A tryptophan on one helix was the most distinctive residue of this site, a broad aromatic surface on which several side chains of the starting binder converged. The target was a DUF2507 domain-containing protein from Bacillaceae, and the binder was a minibinder of 81 residues.

Target sequence: MEQKKEEVVESQSVPVFGYELIRDLLLPDILGKHTPDILYWGGKQLARKFPLPSNDELISFFREAGWGDLAIVEQKKNEITFELSGEFVKRRNSLKSDASFKLETGFLAEFVQMQNKFVTEATDELHKRNRTVKITAVWDDKDRVE

Starting binder sequence: MRRRRRRSSRRRRERRREIELLEFLYAFVQYILERYEEKKDELLSSGGENEKLIELMEQRIDSLRNMLDELEEEIEELKRQ

The predicted pose of the binder on its target:
């Protein structure tokens, strides 16, 4: 017999300003010009704490984390491209910061590496016109990670 | 006279705290750089050939090395004061 109040927690919301205060003001202020690389590495560490078994759970995780609406838009031999969109992404895309989406990019690099077992790195590209982010992960099928 | 000594002492303590914070950041960035260097070495020793992947790893390693250089310069400047 499950209790109803545990399921209600998943629908809570927080003020966007509070979320952005931590991610877009506090962390860059502390880390300075080193923020992009540190957050990329931090995203990888987060992915290891949340070993997601599928793309469906990845997409759900991004929505639950307030990171945005994630879609896979292209797959090539050693490359996958995601598109990140949504209201929070649009708001944050207007920030002039190299670090704005490095946490998400590092998370995706590590997620892909954990799925296919190849060393994987990723980069992000901001698309100002439609205010989305494309994140491209690349790997090499000769260096399997154990 | 006492005020002047306290102001000079306070500035020295503030500078020492700033140096300590930069030294912690240096150690953290160095740790990250070492992880990336190890990962790149493993890729190359296993025959990795993906030029996009290698270029991304090299760009990140270069960025981290530049950060260490800048932190070292900043620390040295504070110590010279």
């Amino acid at each position: 017999m499950e209790q109803k109040k545990e399921e209600v927690v998943e629908s809570q919301s927080v003020p966007v300003f509070g979320y952005e205060l931590i991610r877009d003001l506090l962390l860059p202020d502390i880390l300075g010009k080193h923020t992009p690389d540190i957050l990329y590495w931090g995203g990888k560490q987060l992915a290891r704490k949340f070993p997601l078994p599928s793309n469906d759970e990845l997409i759900s995780f991004f929505r639950e984390a307030g990171w945005g609406d994630l879609a896979i838009v292209e797959q090539k031999k050693n490359e996958i491209t995601f598109e990140l969109s949504g209201e929070f992404v649009k708001r944050r895309n207007s920030l002039k910061s190299d670090a704005s989406f490095k946490l998400e990019t590092g998370f995706l690099a590590e997620f892909v590496q954990m799925q296919n077992k190849f060393v994987t790195e990723a980069t992000d590209e901001l698309h100002k016109r439609n205010r989305t982010v494309k994140i491209t992960a690349v790997w090499d099928d000769k260096d399997r990670v154990e | 006279m006492r005020r002047r000594r306290r102001r000079s002492s306070r500035r020295r303590r503030e500078r020492r705290r700033e140096i300590e914070l930069l030294e912690f950041l240096y150690a953290f960035v160095q740790y990250i750089l070492e992880r990336y260097e190890e990962k790149k070495d493993e890729l190359l020793s296993s025959g990795g050939e993906n030029e996009k992947l290698i270029e991304l790893m090299e760009q990140r390693i270069d960025s981290l090395r530049n950060m260490l250089d800048e932190l070292e310069e900043e620390i040295e400047e504070l110590k010279r004061q």

That tryptophan, Trp41 of the target, lay among Ile30, Leu31, His34, Asp37, Ile38 and Tyr40. Beyond this helical face lay strands carrying Glu121, Ala122, Thr123, Val138 and Trp139, and a loop with Asp140, Lys142 and Asp143. The starting binder covered the site with two helices and the loop between them. From helix 1, Phe28, Tyr31 and Ile32 packed on Trp41. From helix 2, Leu53, Leu56 and Met57 lay against the strands, Arg60 paired with Glu121, and Met67 sat over His34 and Asp37. All structures and outcomes below were computed: each outcome is a predicted shift in binding, and nothing was measured.

## Trial 1: Glu49→Thr

The swap Glu49→Thr in the binder's loop left the modelled interface about level with the starting design, which remained the running best. Glu49 had formed a salt bridge with the target's Lys142, while its backbone hydrogen-bonded to Asp140. The model gave no reliable placement for Thr49. Threonine carries no charge, so the salt bridge could not be kept, and the level result suggests that this charge pair counted for little in the prediction.

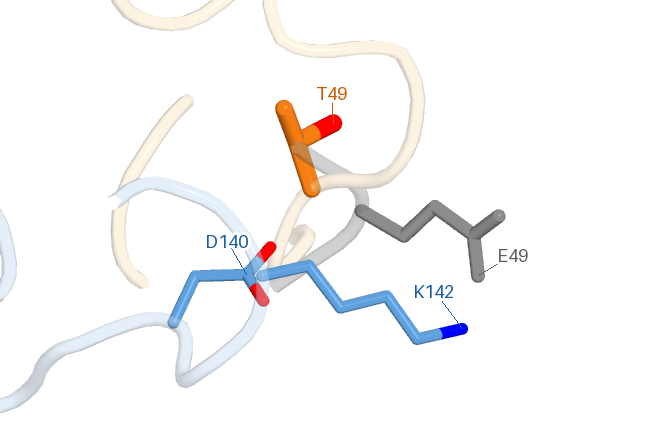
Glu49→Thr in close-up, with the old side chain in gray, the new one in orange and the target's Asp140 and Lys142 in blue. In every panel, a dashed line is a polar contact in that particular model; the discussion ignores those that don't recur across predictions.

## Trial 2: Leu53→Glu

With Leu53→Glu, on helix 2, the modelled interaction got weaker, and the swap was dropped. Leu53 had packed against four target residues: Glu121, Val138, Trp139 and Asp140. The position of Glu53 could not be modelled with confidence, so its new contacts are unknown. A likely reason for the loss is that a charged side chain replaced a greasy one where Val138 and Trp139 offered nonpolar surface.

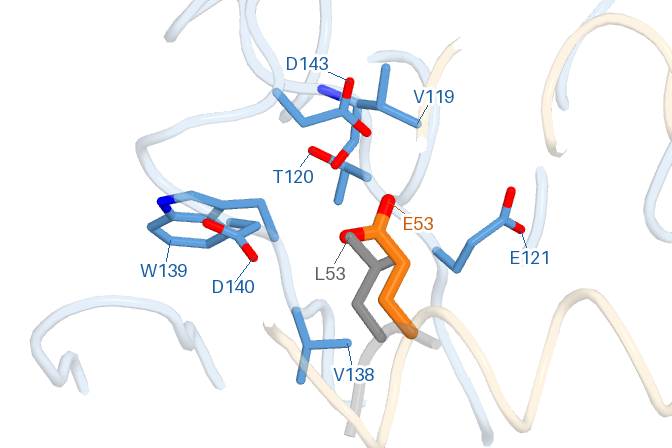
Leu53→Glu in close-up, with the target's Val119, Thr120, Glu121, Val138, Trp139, Asp140 and Asp143.

## Trial 3: Tyr31→Phe

Tyr31→Phe, on helix 1, was expected neither to help nor to hurt, and the starting design stayed in place. Tyr31 had packed on the target's Trp41, and Phe31 did the same. The swap removed only a hydroxyl group, for which no target contact had been modelled; the aromatic ring remained, which probably explains the small effect. Elsewhere, the binder's Ser46 gained a hydrogen bond to the target's Asp143, without a visible benefit in the ranking.

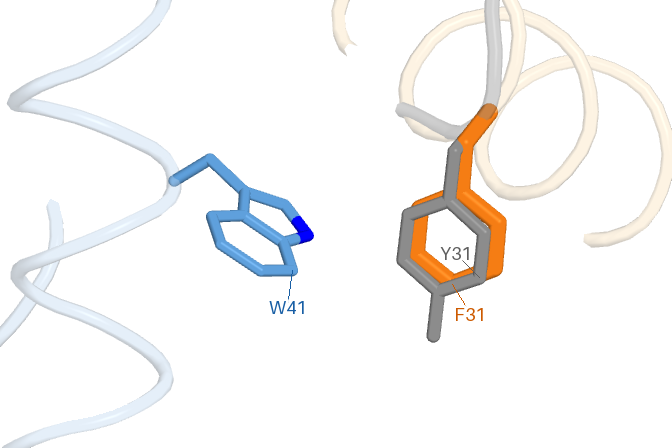
Tyr31→Phe in close-up, beside the target's Trp41.

## Trial 4: Tyr31→His

A second swap at the same position, Tyr31→His, also ranked about even with the running best and was not carried forward. This time the contact with the target's Trp41 was lost: His31 held no steady contact with the target. The binder's Lys39 also stopped packing on Val119. The contacts alone would have suggested a loss, and they do not explain why none was predicted. Since Phe28 and Ile32 also packed on Trp41 in the starting design, residue 31 may have been partly redundant.

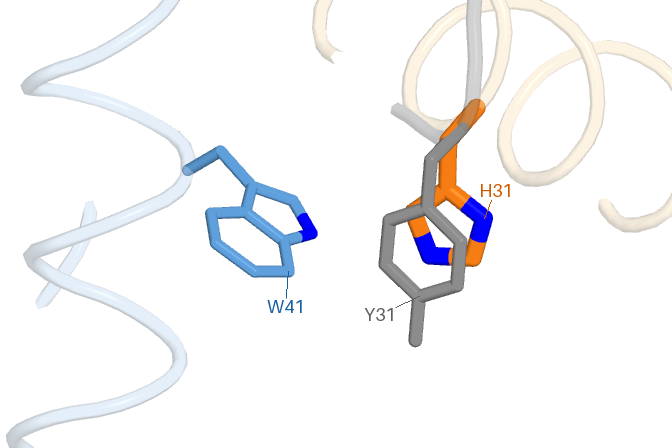
Tyr31→His in close-up, beside the target's Trp41.

## Trial 5: Leu56→Ile

Leu56→Ile, on helix 2, ranked better in the prediction and became the running best. Leu56 had packed on the target's Glu121 and Ala122. Ile56 kept Glu121, gave up Ala122, and reached Thr123 and Val138 on the strands. Leucine and isoleucine are equally greasy and nearly equal in size, so the gain probably came from the different branching of the side chain, which changed the strand residues it touched.

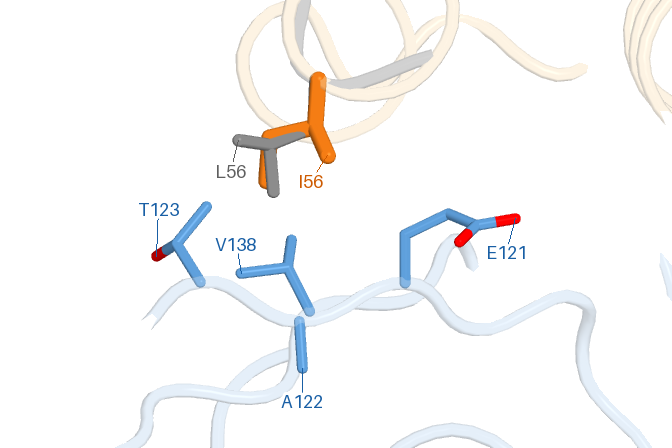
Leu56→Ile in close-up, with the target's Glu121, Ala122, Thr123 and Val138.

## Trial 6: Leu53→His

Leu53→His, made on the design carrying Ile56, was expected to be a much weaker binder, and Leu53 was retained. The leucine had again been packing on Glu121, Val138, Trp139 and Asp140 of the target, and His53 had no dependable modelled position. Histidine is bulkier and more polar than leucine. Together with the weaker result for Glu53, this points to a need for a greasy side chain here, whatever the charge of its replacement.

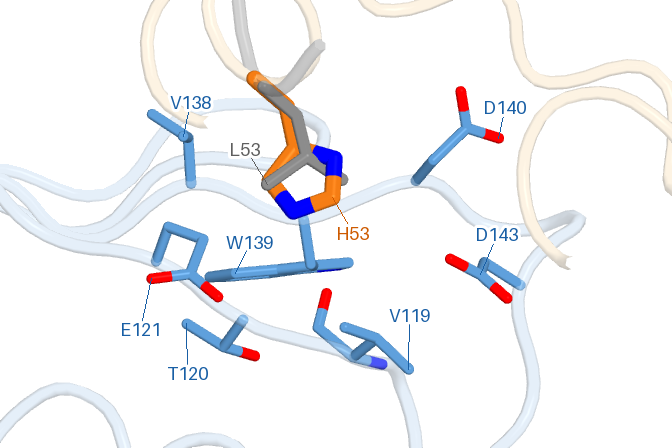
Leu53→His in close-up, with the target's Val119, Thr120, Glu121, Val138, Trp139, Asp140 and Asp143.

## Trial 7: Leu25→Phe

The swap Leu25→Phe, on helix 1, made no clear difference to the predicted binding, and the design with Ile56 stayed the running best. Leu25 had made only marginal contact with the target's His34. The larger Phe25 packed on Leu31, His34 and Ile38. More contact therefore brought no predicted gain, and the contacts do not say what offset it.

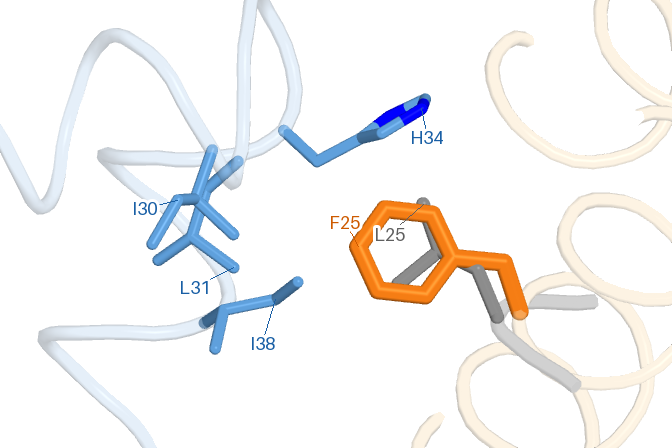
Leu25→Phe in close-up, with the target's Ile30, Leu31, His34 and Ile38.

## Trial 8: Phe28→Ile

Phe28→Ile, one turn further along helix 1, improved the modelled interface and was carried forward alongside Ile56. In the running best, Phe28 had packed on both Ile38 and Trp41 of the target. The smaller Ile28 kept Ile38 but lost Trp41, while the neighboring Ile32 of the binder gained packing on Ile38. A plausible reading is that a compact aliphatic side chain suited Ile38 and left room for Ile32 to settle against it.

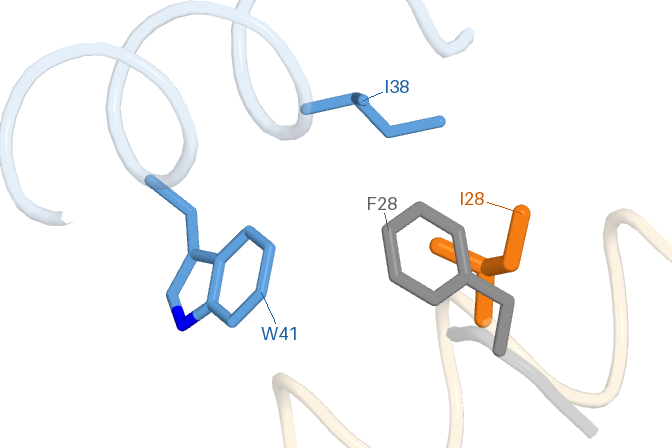
Phe28→Ile in close-up, with the target's Ile38 and Trp41.

## Trial 9: Leu21→Phe

Leu21→Phe, near the start of the binder's contact surface on helix 1, ranked level with the running best and was set aside. Leu21 had only grazed the target's Ile30, whereas Phe21 packed on it. Other contacts were exchanged at the same time. The binder's Arg35 gained packing on Trp41 and Ile56 gained Glu121, but Ile28 lost Ile38 and Tyr31 lost Trp41. The added bulk may simply have traded one set of contacts for another.

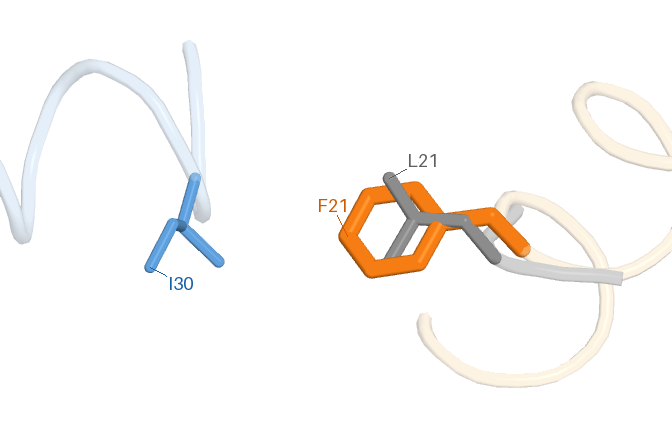
Leu21→Phe in close-up, beside the target's Ile30.

## Trial 10: Glu49→His

Glu49→His, a return to the loop, left the predicted binding essentially unchanged, so Glu49 stayed. The salt bridge with the target's Lys142 disappeared, but the backbone of His49 still hydrogen-bonded to Asp140. As with Thr49, losing the negative charge carried no visible penalty, which again suggests that the pairing with Lys142 contributed little in the model.

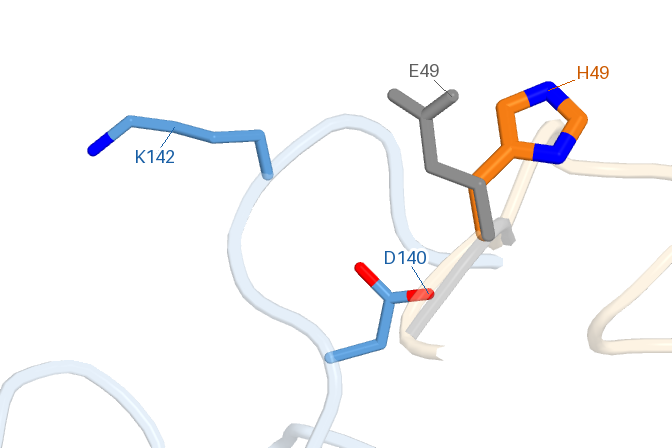
Glu49→His in close-up, with the target's Asp140 and Lys142.

## Trial 11: Asn50→Asp

Asn50→Asp, next along the loop, was expected to hurt, and the asparagine was kept. The side chain of Asn50 had hydrogen-bonded to the backbone of the target's Trp139, its backbone had hydrogen-bonded to Asp140, and the residue had also packed on Asp140. Asp50 retained both contacts with Asp140 but lost the bond to Trp139. The two side chains are almost the same size, so the likely problem was the new negative charge, placed beside the target's own acidic Asp140.

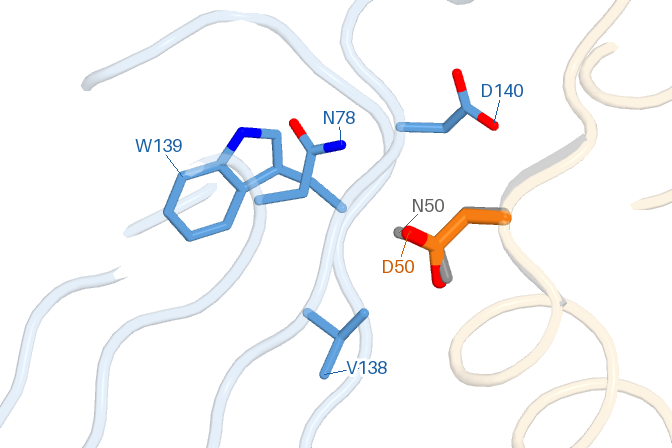
Asn50→Asp in close-up, with the target's Asn78, Val138, Trp139 and Asp140.

## Trial 12: Met57→Glu

With Met57→Glu, on helix 2, the modelled interaction became much weaker, and the swap was rejected. Met57 had packed on the target's Glu121. No trustworthy pose emerged for Glu57, so its contacts cannot be described. A probable cause is charge repulsion, since the swap brought a second acidic side chain to a position facing Glu121.

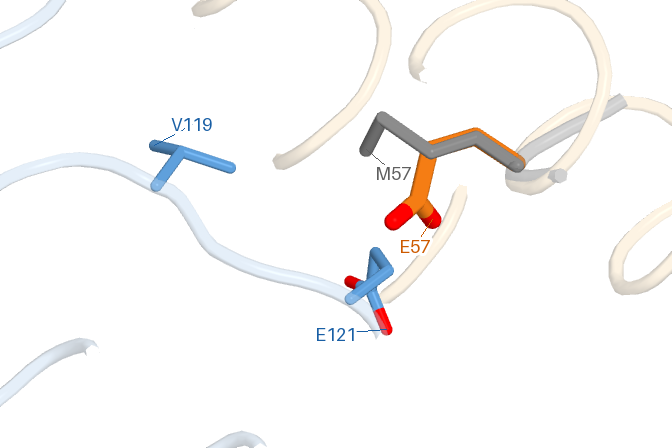
Met57→Glu in close-up, with the variant laid onto the earlier design's pose near the target's Val119 and Glu121.

## Trial 13: Gly47→Tyr

Gly47→Tyr, in the loop between the helices, ranked worse in the prediction and went no further. Gly47 had scarcely met the target's Lys142, and the much larger Tyr47 did no better. The effects appeared elsewhere: the binder's Tyr36 gained packing and a hydrogen bond to Glu121, while Glu49 lost its salt bridge with Lys142 and Ile56 lost Val138. Replacing Glu49 had cost nothing in earlier trials, so that lost salt bridge is a poor explanation. The bulk of tyrosine may instead have disturbed the loop.

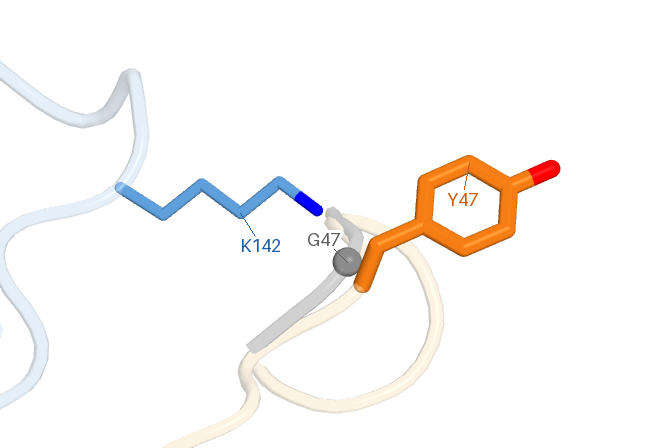
Gly47→Tyr in close-up, beside the target's Lys142.

## Trial 14: Gly48→His

Gly48→His, at the adjacent glycine, was expected to give a weaker binder, and the running best stood. Gly48 had just touched the target's Asp140, and His48 packed on it. Tyr36 of the binder gained packing on Trp41 and a hydrogen bond to Glu121, and Arg35 also gained Trp41. Against this, Lys39 lost its hydrogen bond to Gln113 and Leu43 lost Asp140. The new side chain may have shifted the loop and the end of helix 1, at a cost that the added contacts did not repay.

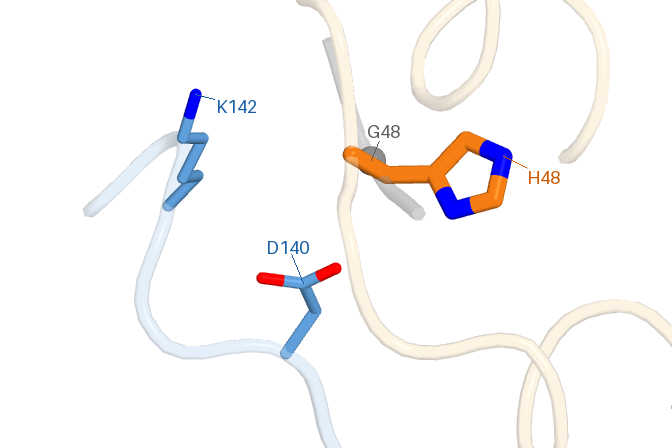
Gly48→His in close-up, with the target's Asp140 and Lys142.

## Trial 15: Met67→Gln

Met67→Gln, toward the far end of helix 2, was expected to help by a large margin and became the running best, joining Ile56 and Ile28. Met67 had packed on the target's His34 and Asp37. Gln67 still packed on His34 and added hydrogen bonds to both residues. The likely reason is polarity: glutamine is similar in length to methionine but can hydrogen-bond to two polar neighbors that methionine could only pack against.

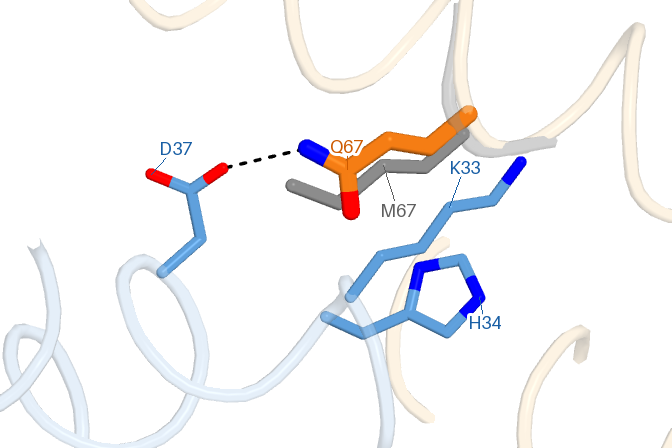
Met67→Gln in close-up, with the target's Lys33, His34 and Asp37.

## Trial 16: Glu42→Lys

Glu42→Lys, on helix 1, ranked about the same as the running best and was not adopted. Glu42 had no steady contact with the target, and Lys42 only skimmed Asp143. Although the charge was reversed to one opposite that of Asp143, the contact was probably too slight to matter.

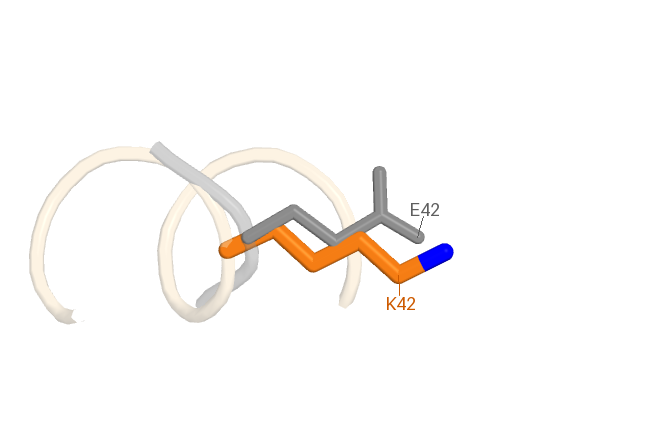
Glu42→Lys in close-up, with no target residue near enough to be drawn.

## Overall best design

The overall best was the design from trial 15, which differed from the start by Phe28→Ile, Leu56→Ile and Met67→Gln. It was predicted to be a far stronger binder than the starting design, with a confidently modelled interface.

Final binder sequence: MRRRRRRSSRRRRERRREIELLEFLYAIVQYILERYEEKKDELLSSGGENEKLIEIMEQRIDSLRNQLDELEEEIEELKRQ

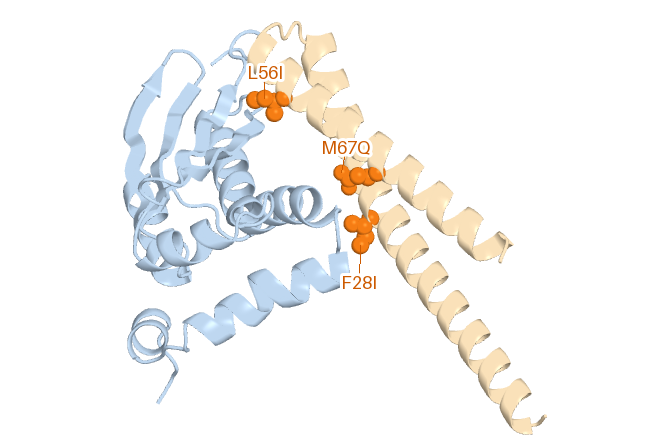
The whole modelled complex, with the target in pale blue, the binder in pale orange and the side chains at positions 28, 56 and 67 as orange spheres.

## What this target wants from a binder

The predictions favored a greasy center on helix 2. Leu53 met Val138 and Trp139, and both polar replacements were expected to hurt. At position 57, methionine was preferred to glutamate, the only alternative tried, near the target's Glu121. At position 56, isoleucine outranked leucine against Thr123 and Val138.

On helix 1, position 28 favored isoleucine over phenylalanine beside Ile38. Position 31 accepted tyrosine, phenylalanine or histidine, so contact with Trp41 there appeared optional. Larger aromatic side chains at positions 21 and 25 added contacts without a predicted gain.

Polar groups paid off where they met polar partners. Gln67, hydrogen-bonded to His34 and Asp37, brought the largest predicted improvement, and Asn50 was favored over aspartate beside Asp140. The salt bridge from Glu49 to Lys142 looked dispensable, and reversing the charge at position 42 changed little.

The predictions also favored keeping Gly47 and Gly48, though only one replacement was tried at each and the cause of the losses remains uncertain. Above all, they advised against putting acidic side chains near Glu121 and Asp140, and against judging a swap by its number of contacts alone.